The surface that this nanobody covered on its target, a YdhR family protein from Bradyrhizobium, was mostly helical, with short loops alongside and aromatic side chains set among charged ones. All structures and effects on binding described here came from computation, not from experiment.

Target sequence: MITAVVRYKLPPQIDYAACREHFHKIAPDFREVTGLISKHFIWSENGWAGGVYQWERIEDAKAFYTGPWLEGIIQRYGMKPQIDFYEVFAVTDNTRGKIELFKETVASKWL

Starting nanobody: QVQLQESGGGLVQAGGSLRLSCAASGNTKRLFLMGWYRQAPGKEREFVAAIWLSGVTDYADSVKGRFTISRDNAKNTVYLQMNSLKPEDTAVYYCASNNNTYWGQGTQVTVSS

In silico complex, binder last:
């Protein structure tokens, strides 16, 4: 399991309400993204927005972030997004009453 | 597997219009994002437009206001309506889907002055 943290600075014409409206519009489409476990669509008072993604595999994440999504981000926000990848070692899910422990297999696939 | 087939390219005079189509076939479930790219001779491939399943669109600045992307989800088809065409719009136009994993073979658009 891979966590990806994506951040970009909102341009002045995109305020809180516009950002939320856009995220509400596109959120249902992410049900169809291959290898995506979940996404939180995020906004901060500091004028940054983005998403926190949980992916099954790094390959699915990399394929998504290098495609039309990337070009759309650049056109919409006027910058390349900041993207950081994290290997997930454990998950505590209190909503489902579940704890998962992950063994690292090969981290070199990220490099 | 998904196959993409472009159509609707051709020769057109400057100021004219063309409509490109991209039909998707095969395992078309989860085509959440489809788009158009173009490549002129001796230049790098560049983004033109993209459309989400929800109908949200993104456009390159160079085509904004002249080109319109749309989709027919029942037919698994995406359209690019190109108006007010310019000689600099001359390129091979490629359809792409889902993170550029699937590409069409391209259709030539030539705009004469």
């Amino acid at each position: 399991m891979i966590t990806a943290v994506v951040r970009y600075k909102l341009p002045p014409q995109i305020d809180y309400a516009a950002c939320r409206e856009h995220f509400h519009k596109i959120a249902p489409d992410f049900r169809e993204v291959t290898g995506l476990i979940s996404k939180h669509f995020i906004w901060s008072e500091n004028g940054w927005a983005g998403g926190v993604y949980q992916w099954e595999r790094i390959e699915d994440a990399k394929a998504f972030y290098t495609g039309p999504w990337l070009e759309g981000i650049i056109q919409r926000y006027g910058m390349k997004p900041q993207i950081d990848f994290y290997e997930v070692f454990a998950v505590t899910d209190n909503t489902r009453g579940k704890i998962e422990l992950f063994k690292e297999t090969v981290a070199s696939k990220w490099l | 597997q998904v196959q993409l087939q472009e159509s609707g390219g051709g020769l057109v005079q400057a100021g004219g219009s063309l409509r490109l189509s991209c039909a998707a076939s095969g395992n078309t479930k989860r085509l959440f994002l489809m788009g158009w790219y173009r490549q002129a001779p001796g230049k790098e491939r560049e983004f033109v437009a993209a459309i989400w399943l929800s109908g949200v669109t993104d456009y390159a600045d160079s085509v904004k206001g002249r080109f319109t992307i749309s989709r027919d989800n029942a037919k698994n088809t995406v359209y690019l309506q190109m108006n007010s065409l310019k000689p600099e719009d001359t390129a091979v136009y490629y359809c792409a889907s889902n993170n550029n994993t699937y590409w069409g073979q391209g259709t030539q658009v030539t705009v004469s002055s």

Residues are numbered sequentially along each chain, not by an antibody scheme, and edits always refer to the binder. At the start, the binder's CDR1 lay against target Glu32, Val33, Phe64, Pro68 and Trp69. CDR2 reached from target Lys25 and Asp29 across to Arg76, CDR3 sat near target Ala63 to Pro68, and the framework met target Glu71 and Gln75. Each variant was compared with the baseline, the best design up to that point.

The variant carrying p.Phe32Leu was predicted to underperform the baseline in binding. In CDR1, the binder's Phe32 had rested against target Glu32, Val33 and Phe64, whereas the leucine variant could not be placed reliably. Leucine is hydrophobic too, so the patch probably needed the breadth of a flat ring.

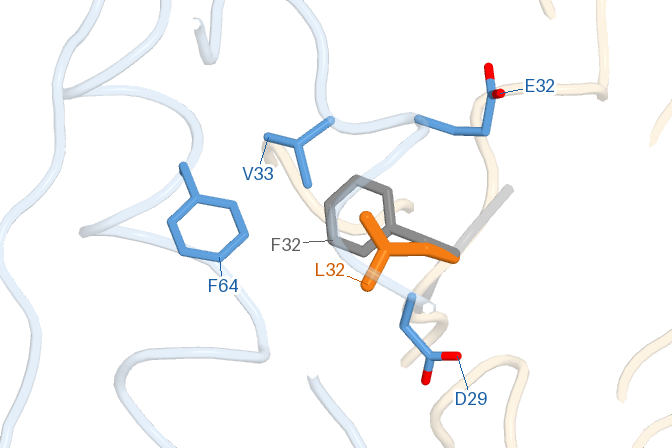
Close-up of p.Phe32Leu with target Asp29, Glu32, Val33 and Phe64, showing the old side chain in gray, the new one in orange and target residues in blue. Throughout, dashed lines are the polar contacts of just the one model drawn; the text follows the consensus of the predictions, so the two can differ.

The computed effect of p.Arg30Asn + p.Val56Ser was a reduction in binding. The binder's Arg30 in CDR1 had lain against target Glu32, and its Val56 in CDR2 against target Lys25 and Ile26. No dependable pose emerged. Serine offers less nonpolar surface than valine, a plausible cost, although the edits were not separated.

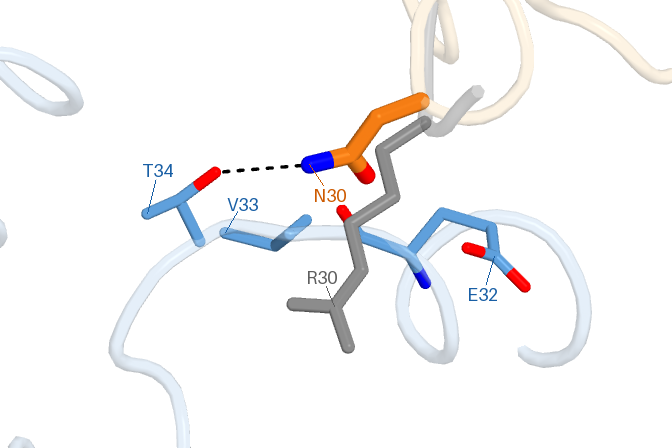
Close-up of p.Arg30Asn with target Glu32, Val33 and Thr34.

For p.Trp52Tyr, the expected effect on affinity was beneficial. The CDR2 tryptophan had contacted target Asp29, Phe30 and Trp69, while tyrosine settled against target Ile26 and Phe30. Elsewhere, binder Arg30 gained a hydrogen bond to target Thr34 and binder Leu53 packed against target Asp29, though CDR3 gave up some packing on target Phe64 and Pro68. The smaller ring may have let the loops seat more comfortably. This variant became the baseline.

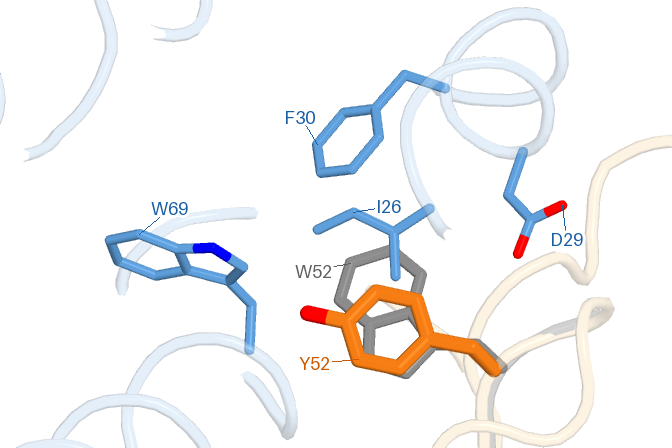
Close-up of p.Trp52Tyr with target Ile26, Asp29, Phe30 and Trp69.

With p.Lys29Met, the binder roughly matched the baseline in predicted binding. The CDR1 lysine had only grazed target Glu32, and methionine made no lasting contact, so the positive charge apparently contributed little. The edit was not kept.

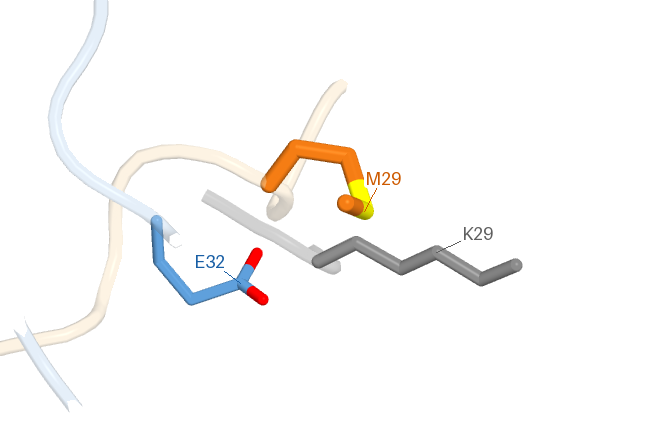
Close-up of p.Lys29Met with target Glu32.

The modelled effect of p.Leu33Phe was a large reduction in binding. The binder's Leu33 in CDR1 had fitted against target Pro68 and Trp69, but with phenylalanine the complex had no trustworthy arrangement. A rigid, bulkier ring probably exceeded the room available.

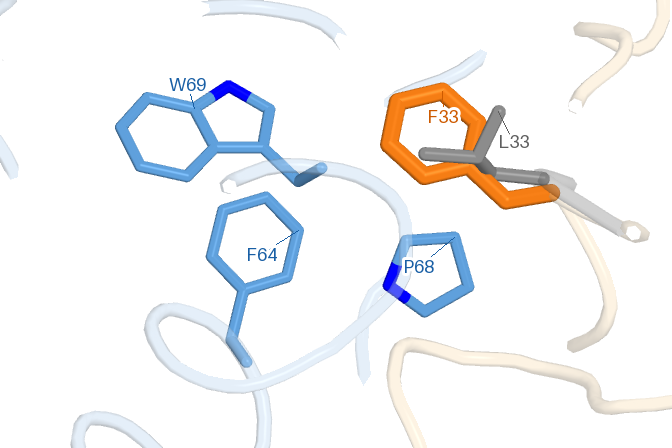
Close-up of p.Leu33Phe, laid onto the earlier design's pose, with target Phe64, Pro68 and Trp69.

For p.Leu53Tyr + p.Ser54Phe, no real effect on affinity was expected. In CDR2, Tyr53 replaced leucine's packing against target Asp29 with a backbone hydrogen bond. Phe54 gave up serine's hydrogen bonds to that aspartate and leaned on it and on target Pro28, while binder Arg30 lost its bond to target Thr34. New packing may have offset the lost polar contacts. The baseline stayed as it was.

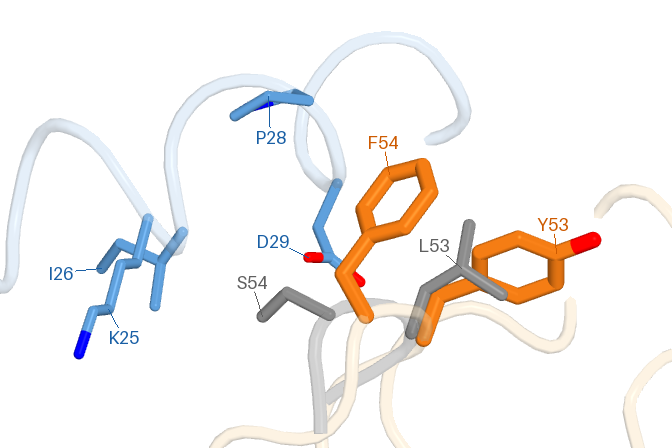
Close-up of p.Leu53Tyr + p.Ser54Phe with target Lys25, Ile26, Pro28 and Asp29.

The binder carrying p.Leu33Ile + p.Thr101Gly was predicted to outperform the baseline. Isoleucine kept leucine's partners, target Pro68 and Trp69, while glycine in CDR3 dropped threonine's marginal contact with target Ala63. The contacts did not explain the gain, which could have come from isoleucine's different branching, glycine's backbone freedom or both. The pair was carried forward.

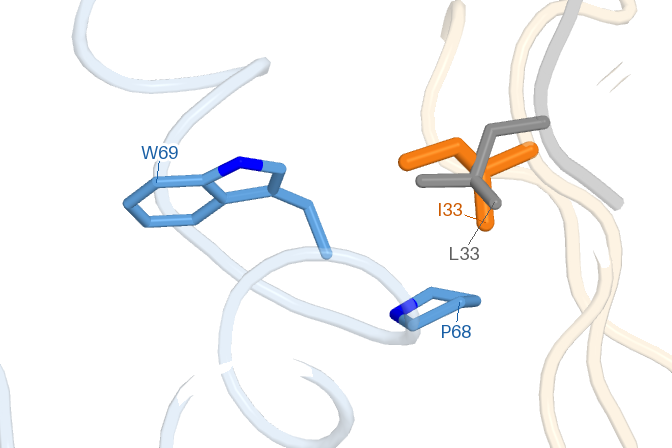
Close-up of p.Leu33Ile with target Pro68 and Trp69.

Judged against this baseline, the computed effect of p.Tyr59Thr was neutral. The CDR2 tyrosine had brushed target Gln75, and with threonine a backbone hydrogen bond formed to that residue. An added hydrogen bond need not help, since its partners must give up bonds to water. The edit was not adopted here.

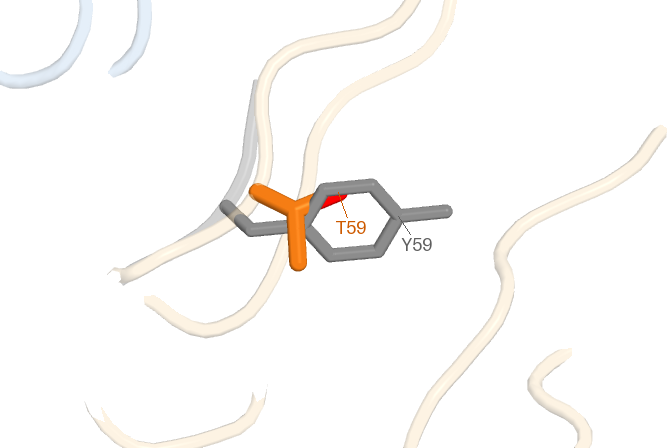
Close-up of p.Tyr59Thr, with no target residue near enough to be drawn.

The predicted effect of p.Ile33Leu + p.Asn98Asp on affinity was detrimental. The restored leucine still met target Pro68 and Trp69. In CDR3, Asn98 had hydrogen-bonded to the backbone of target Phe64 and Trp69 and packed against Pro68 and Trp69, whereas aspartate only skimmed target Gly67 and Pro68. Aspartate lacks asparagine's side-chain hydrogen bond donor and is costly to bury, which could explain the loss, though the reversion may have contributed.

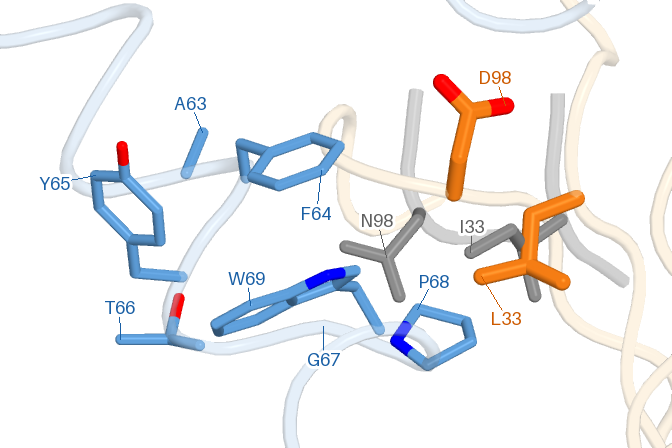
Close-up of p.Ile33Leu + p.Asn98Asp with target Phe64, Gly67, Pro68 and Trp69.

The p.Arg30Ser variant was modelled as binding about as well as the baseline. The binder's arginine had hydrogen-bonded to target Thr34, while serine made only glancing contact with target Glu32 and Thr34. That bond therefore seemed dispensable, which cast more suspicion on Val56Ser in the earlier pair. Arginine was retained.

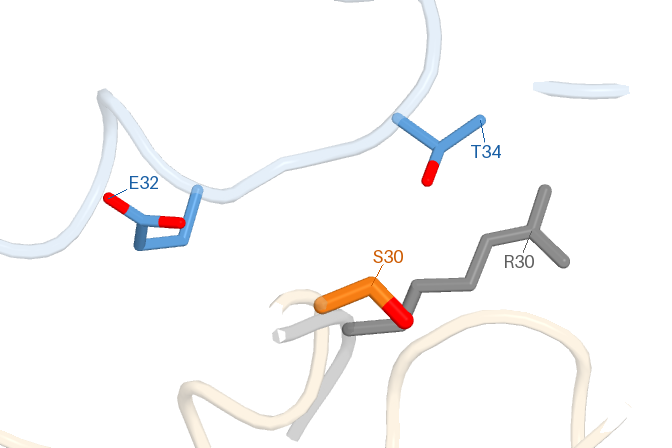
Close-up of p.Arg30Ser with target Glu32 and Thr34.

The effect of p.Tyr52Trp + p.Leu53Arg was a steep reduction in predicted binding. Tryptophan added target Asp29 and Trp69 to tyrosine's partners, Ile26 and Phe30. Arginine lost leucine's packing on target Asp29 and scarcely reached it or Glu32, despite their opposite charge. Meanwhile, binder Asn98 lost its bonds to the target backbone and its packing on target Pro68. Extra bulk in CDR2 may have unseated CDR3, with neither edit alone clearly responsible.

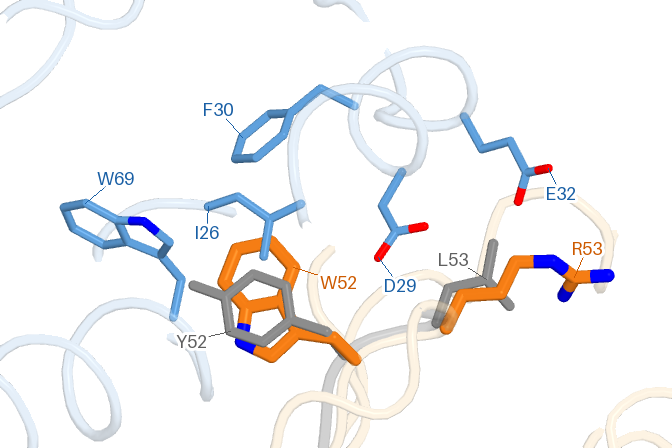
Close-up of p.Tyr52Trp + p.Leu53Arg with target Ile26, Asp29, Phe30, Glu32 and Trp69.

For p.Arg30Thr + p.Val56Glu, the expected effect on affinity was strongly detrimental. The edits replaced the arginine bonded to target Thr34 and the valine resting on target Lys25 and Ile26, and the binder's placement became uncertain. Since binder position 30 had tolerated serine, glutamate was the likelier cause. Its charge might have complemented the target's lysine but would poorly suit the neighboring isoleucine.

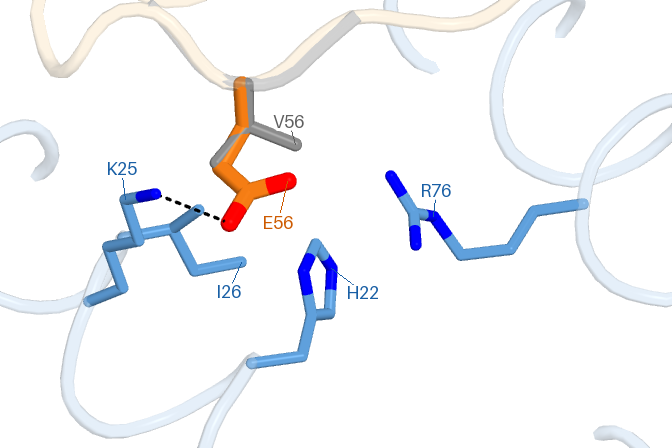
Close-up of p.Val56Glu with target His22, Lys25, Ile26 and Arg76.

The variant with p.Phe32Tyr + p.Ser54Asp + p.Asp58Ser was predicted to fall far below the baseline. Binder Phe32 had packed against target Asp29, Phe30, Val33 and Phe64, and binder Ser54 had hydrogen-bonded to Asp29. The binder's Asp58, also in CDR2, had lain on target Gly72 and formed a salt bridge with target Arg76. No reliable pose remained. A hydroxyl in a largely nonpolar site, repulsion between aspartates and removal of the salt bridge were all possible causes.

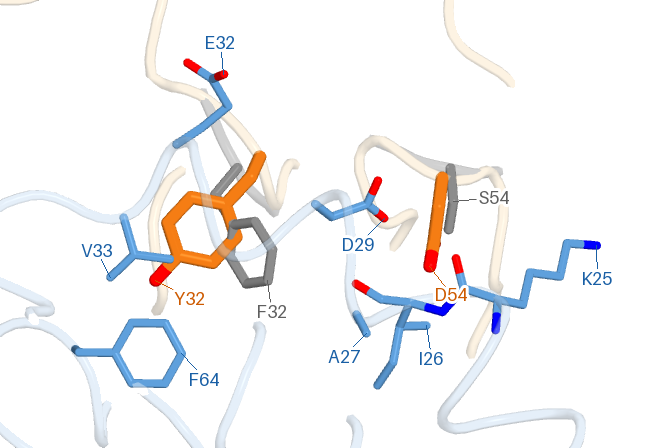
Close-up of p.Phe32Tyr + p.Ser54Asp, laid onto the earlier design's pose, with target Asp29, Glu32, Val33 and Phe64.

The computed effect of p.Phe32His + p.Asn98Ser was a reduction in binding. Histidine hydrogen-bonded to the backbone of target Asp29, Glu32 and Val33 and packed on the latter two, but lost phenylalanine's contact with target Phe30 and Phe64. Serine touched target Phe64 without asparagine's hydrogen bonds or packing on Pro68 and Trp69. Binder Ile33 picked up target Phe64, and binder Tyr52 picked up target Asp29, yet the new contacts apparently did not make up for those lost.

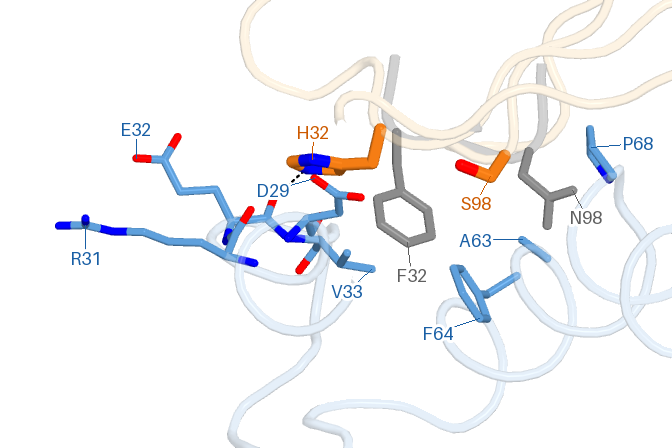
Close-up of p.Phe32His + p.Asn98Ser with target Asp29, Glu32, Val33, Phe64 and Pro68.

For p.Val56Lys, the modelled effect on affinity was severely detrimental. Valine's packing against target Lys25 and Ile26 gave way to an unsettled pose. Repulsion from the target's lysine was possible, but variants with serine and glutamate here had also suffered. The simplest shared explanation was a need for a compact hydrophobic side chain.

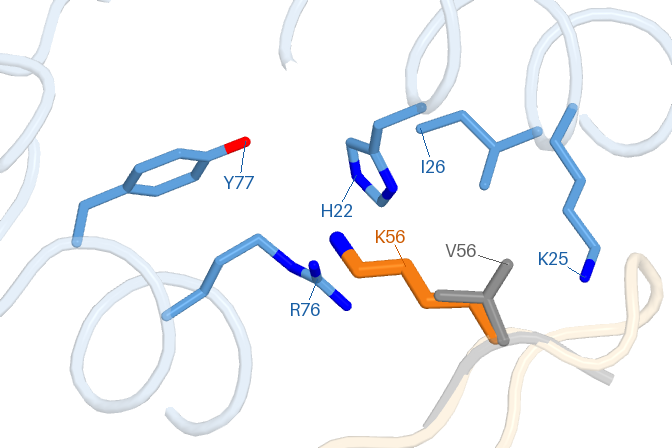
Close-up of p.Val56Lys, laid onto the earlier design's pose, with target His22, Lys25, Ile26, Arg76 and Tyr77.

The binder with p.Lys29Pro + p.Tyr59Thr surpassed the baseline in predicted binding. Proline lost lysine's faint contact with target Glu32, and Thr59 again made a backbone hydrogen bond to target Gln75, which tyrosine had only brushed. Because the threonine edit alone had been neutral on the same baseline, the gain pointed to proline, alone or in combination. Lacking steady target contact, it may have acted by stiffening CDR1. Both edits entered the baseline.

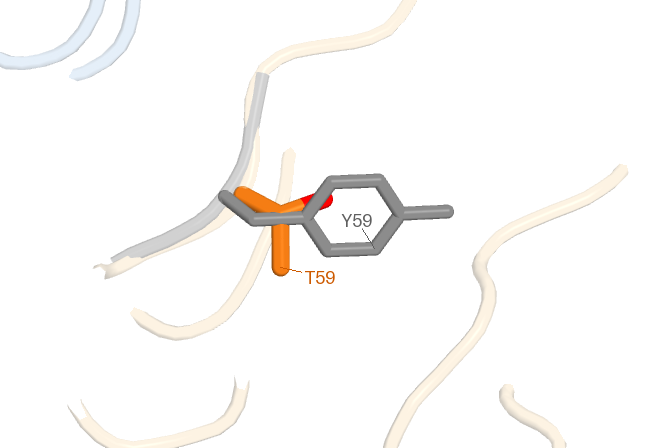
Close-up of p.Tyr59Thr, with no target residue within drawing range.

The computed effect of p.Ala50Ser + p.Leu53Pro + p.Ala96Ser was an improvement in binding. The alanines, in CDR2 and CDR3 respectively, had both packed against target Pro68. The serines touched it only lightly, with Ser50 also grazing target Gly72. Proline preserved leucine's contact with target Asp29, and binder Asp58 gained packing against target Gln75. A more rigid CDR2 might have helped, but the contacts gave no clear explanation or way to divide the credit. All three edits were kept.

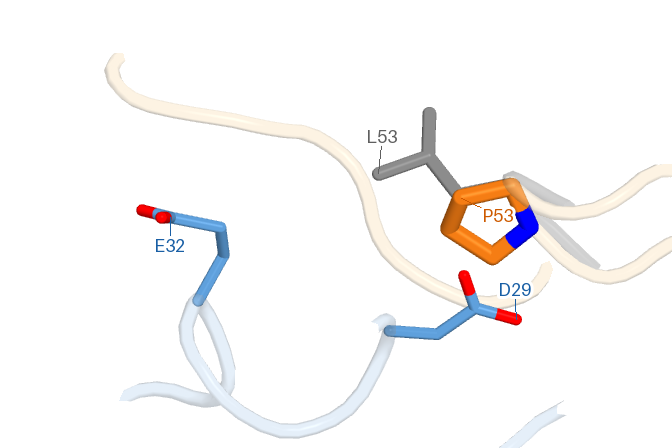
Close-up of p.Leu53Pro with target Asp29 and Glu32.

That variant was the best overall, with a confidently modelled interface and far better predicted binding than the starting nanobody. It carried p.Lys29Pro + p.Leu33Ile + p.Ala50Ser + p.Trp52Tyr + p.Leu53Pro + p.Tyr59Thr + p.Ala96Ser + p.Thr101Gly.

Final nanobody: QVQLQESGGGLVQAGGSLRLSCAASGNTPRLFIMGWYRQAPGKEREFVASIYPSGVTDTADSVKGRFTISRDNAKNTVYLQMNSLKPEDTAVYYCSSNNNGYWGQGTQVTVSS

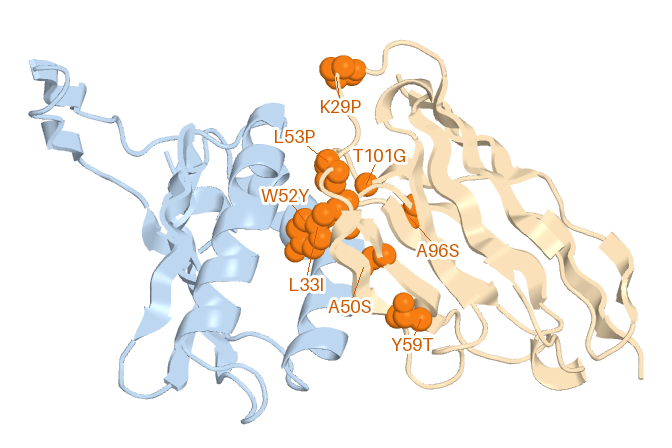
The whole final complex, with the target in pale blue, the binder in pale orange and side chains that differ from the start as orange spheres.

For this target, the predictions favored closely fitted hydrophobic side chains: binder Phe32 against target Phe30, Val33 and Phe64; binder Ile33 against target Pro68 and Trp69; binder Tyr52 against target Ile26 and Phe30; and binder Val56 against target Lys25 and Ile26. The best design also kept binder Asn98 bonded to the target backbone, binder Ser54 bonded to target Asp29 and binder Asp58 paired with target Arg76, although none was tested alone and position 54 accepted phenylalanine in one pair. Binder positions 29, 30, 53 and 59 allowed more variety, with prolines at 29 and 53 appearing in improved variants. The predictions argued against replacing the binder's Phe32 or Asn98, placing a ring at 33, restoring tryptophan at 52, or putting a polar or charged side chain at 56.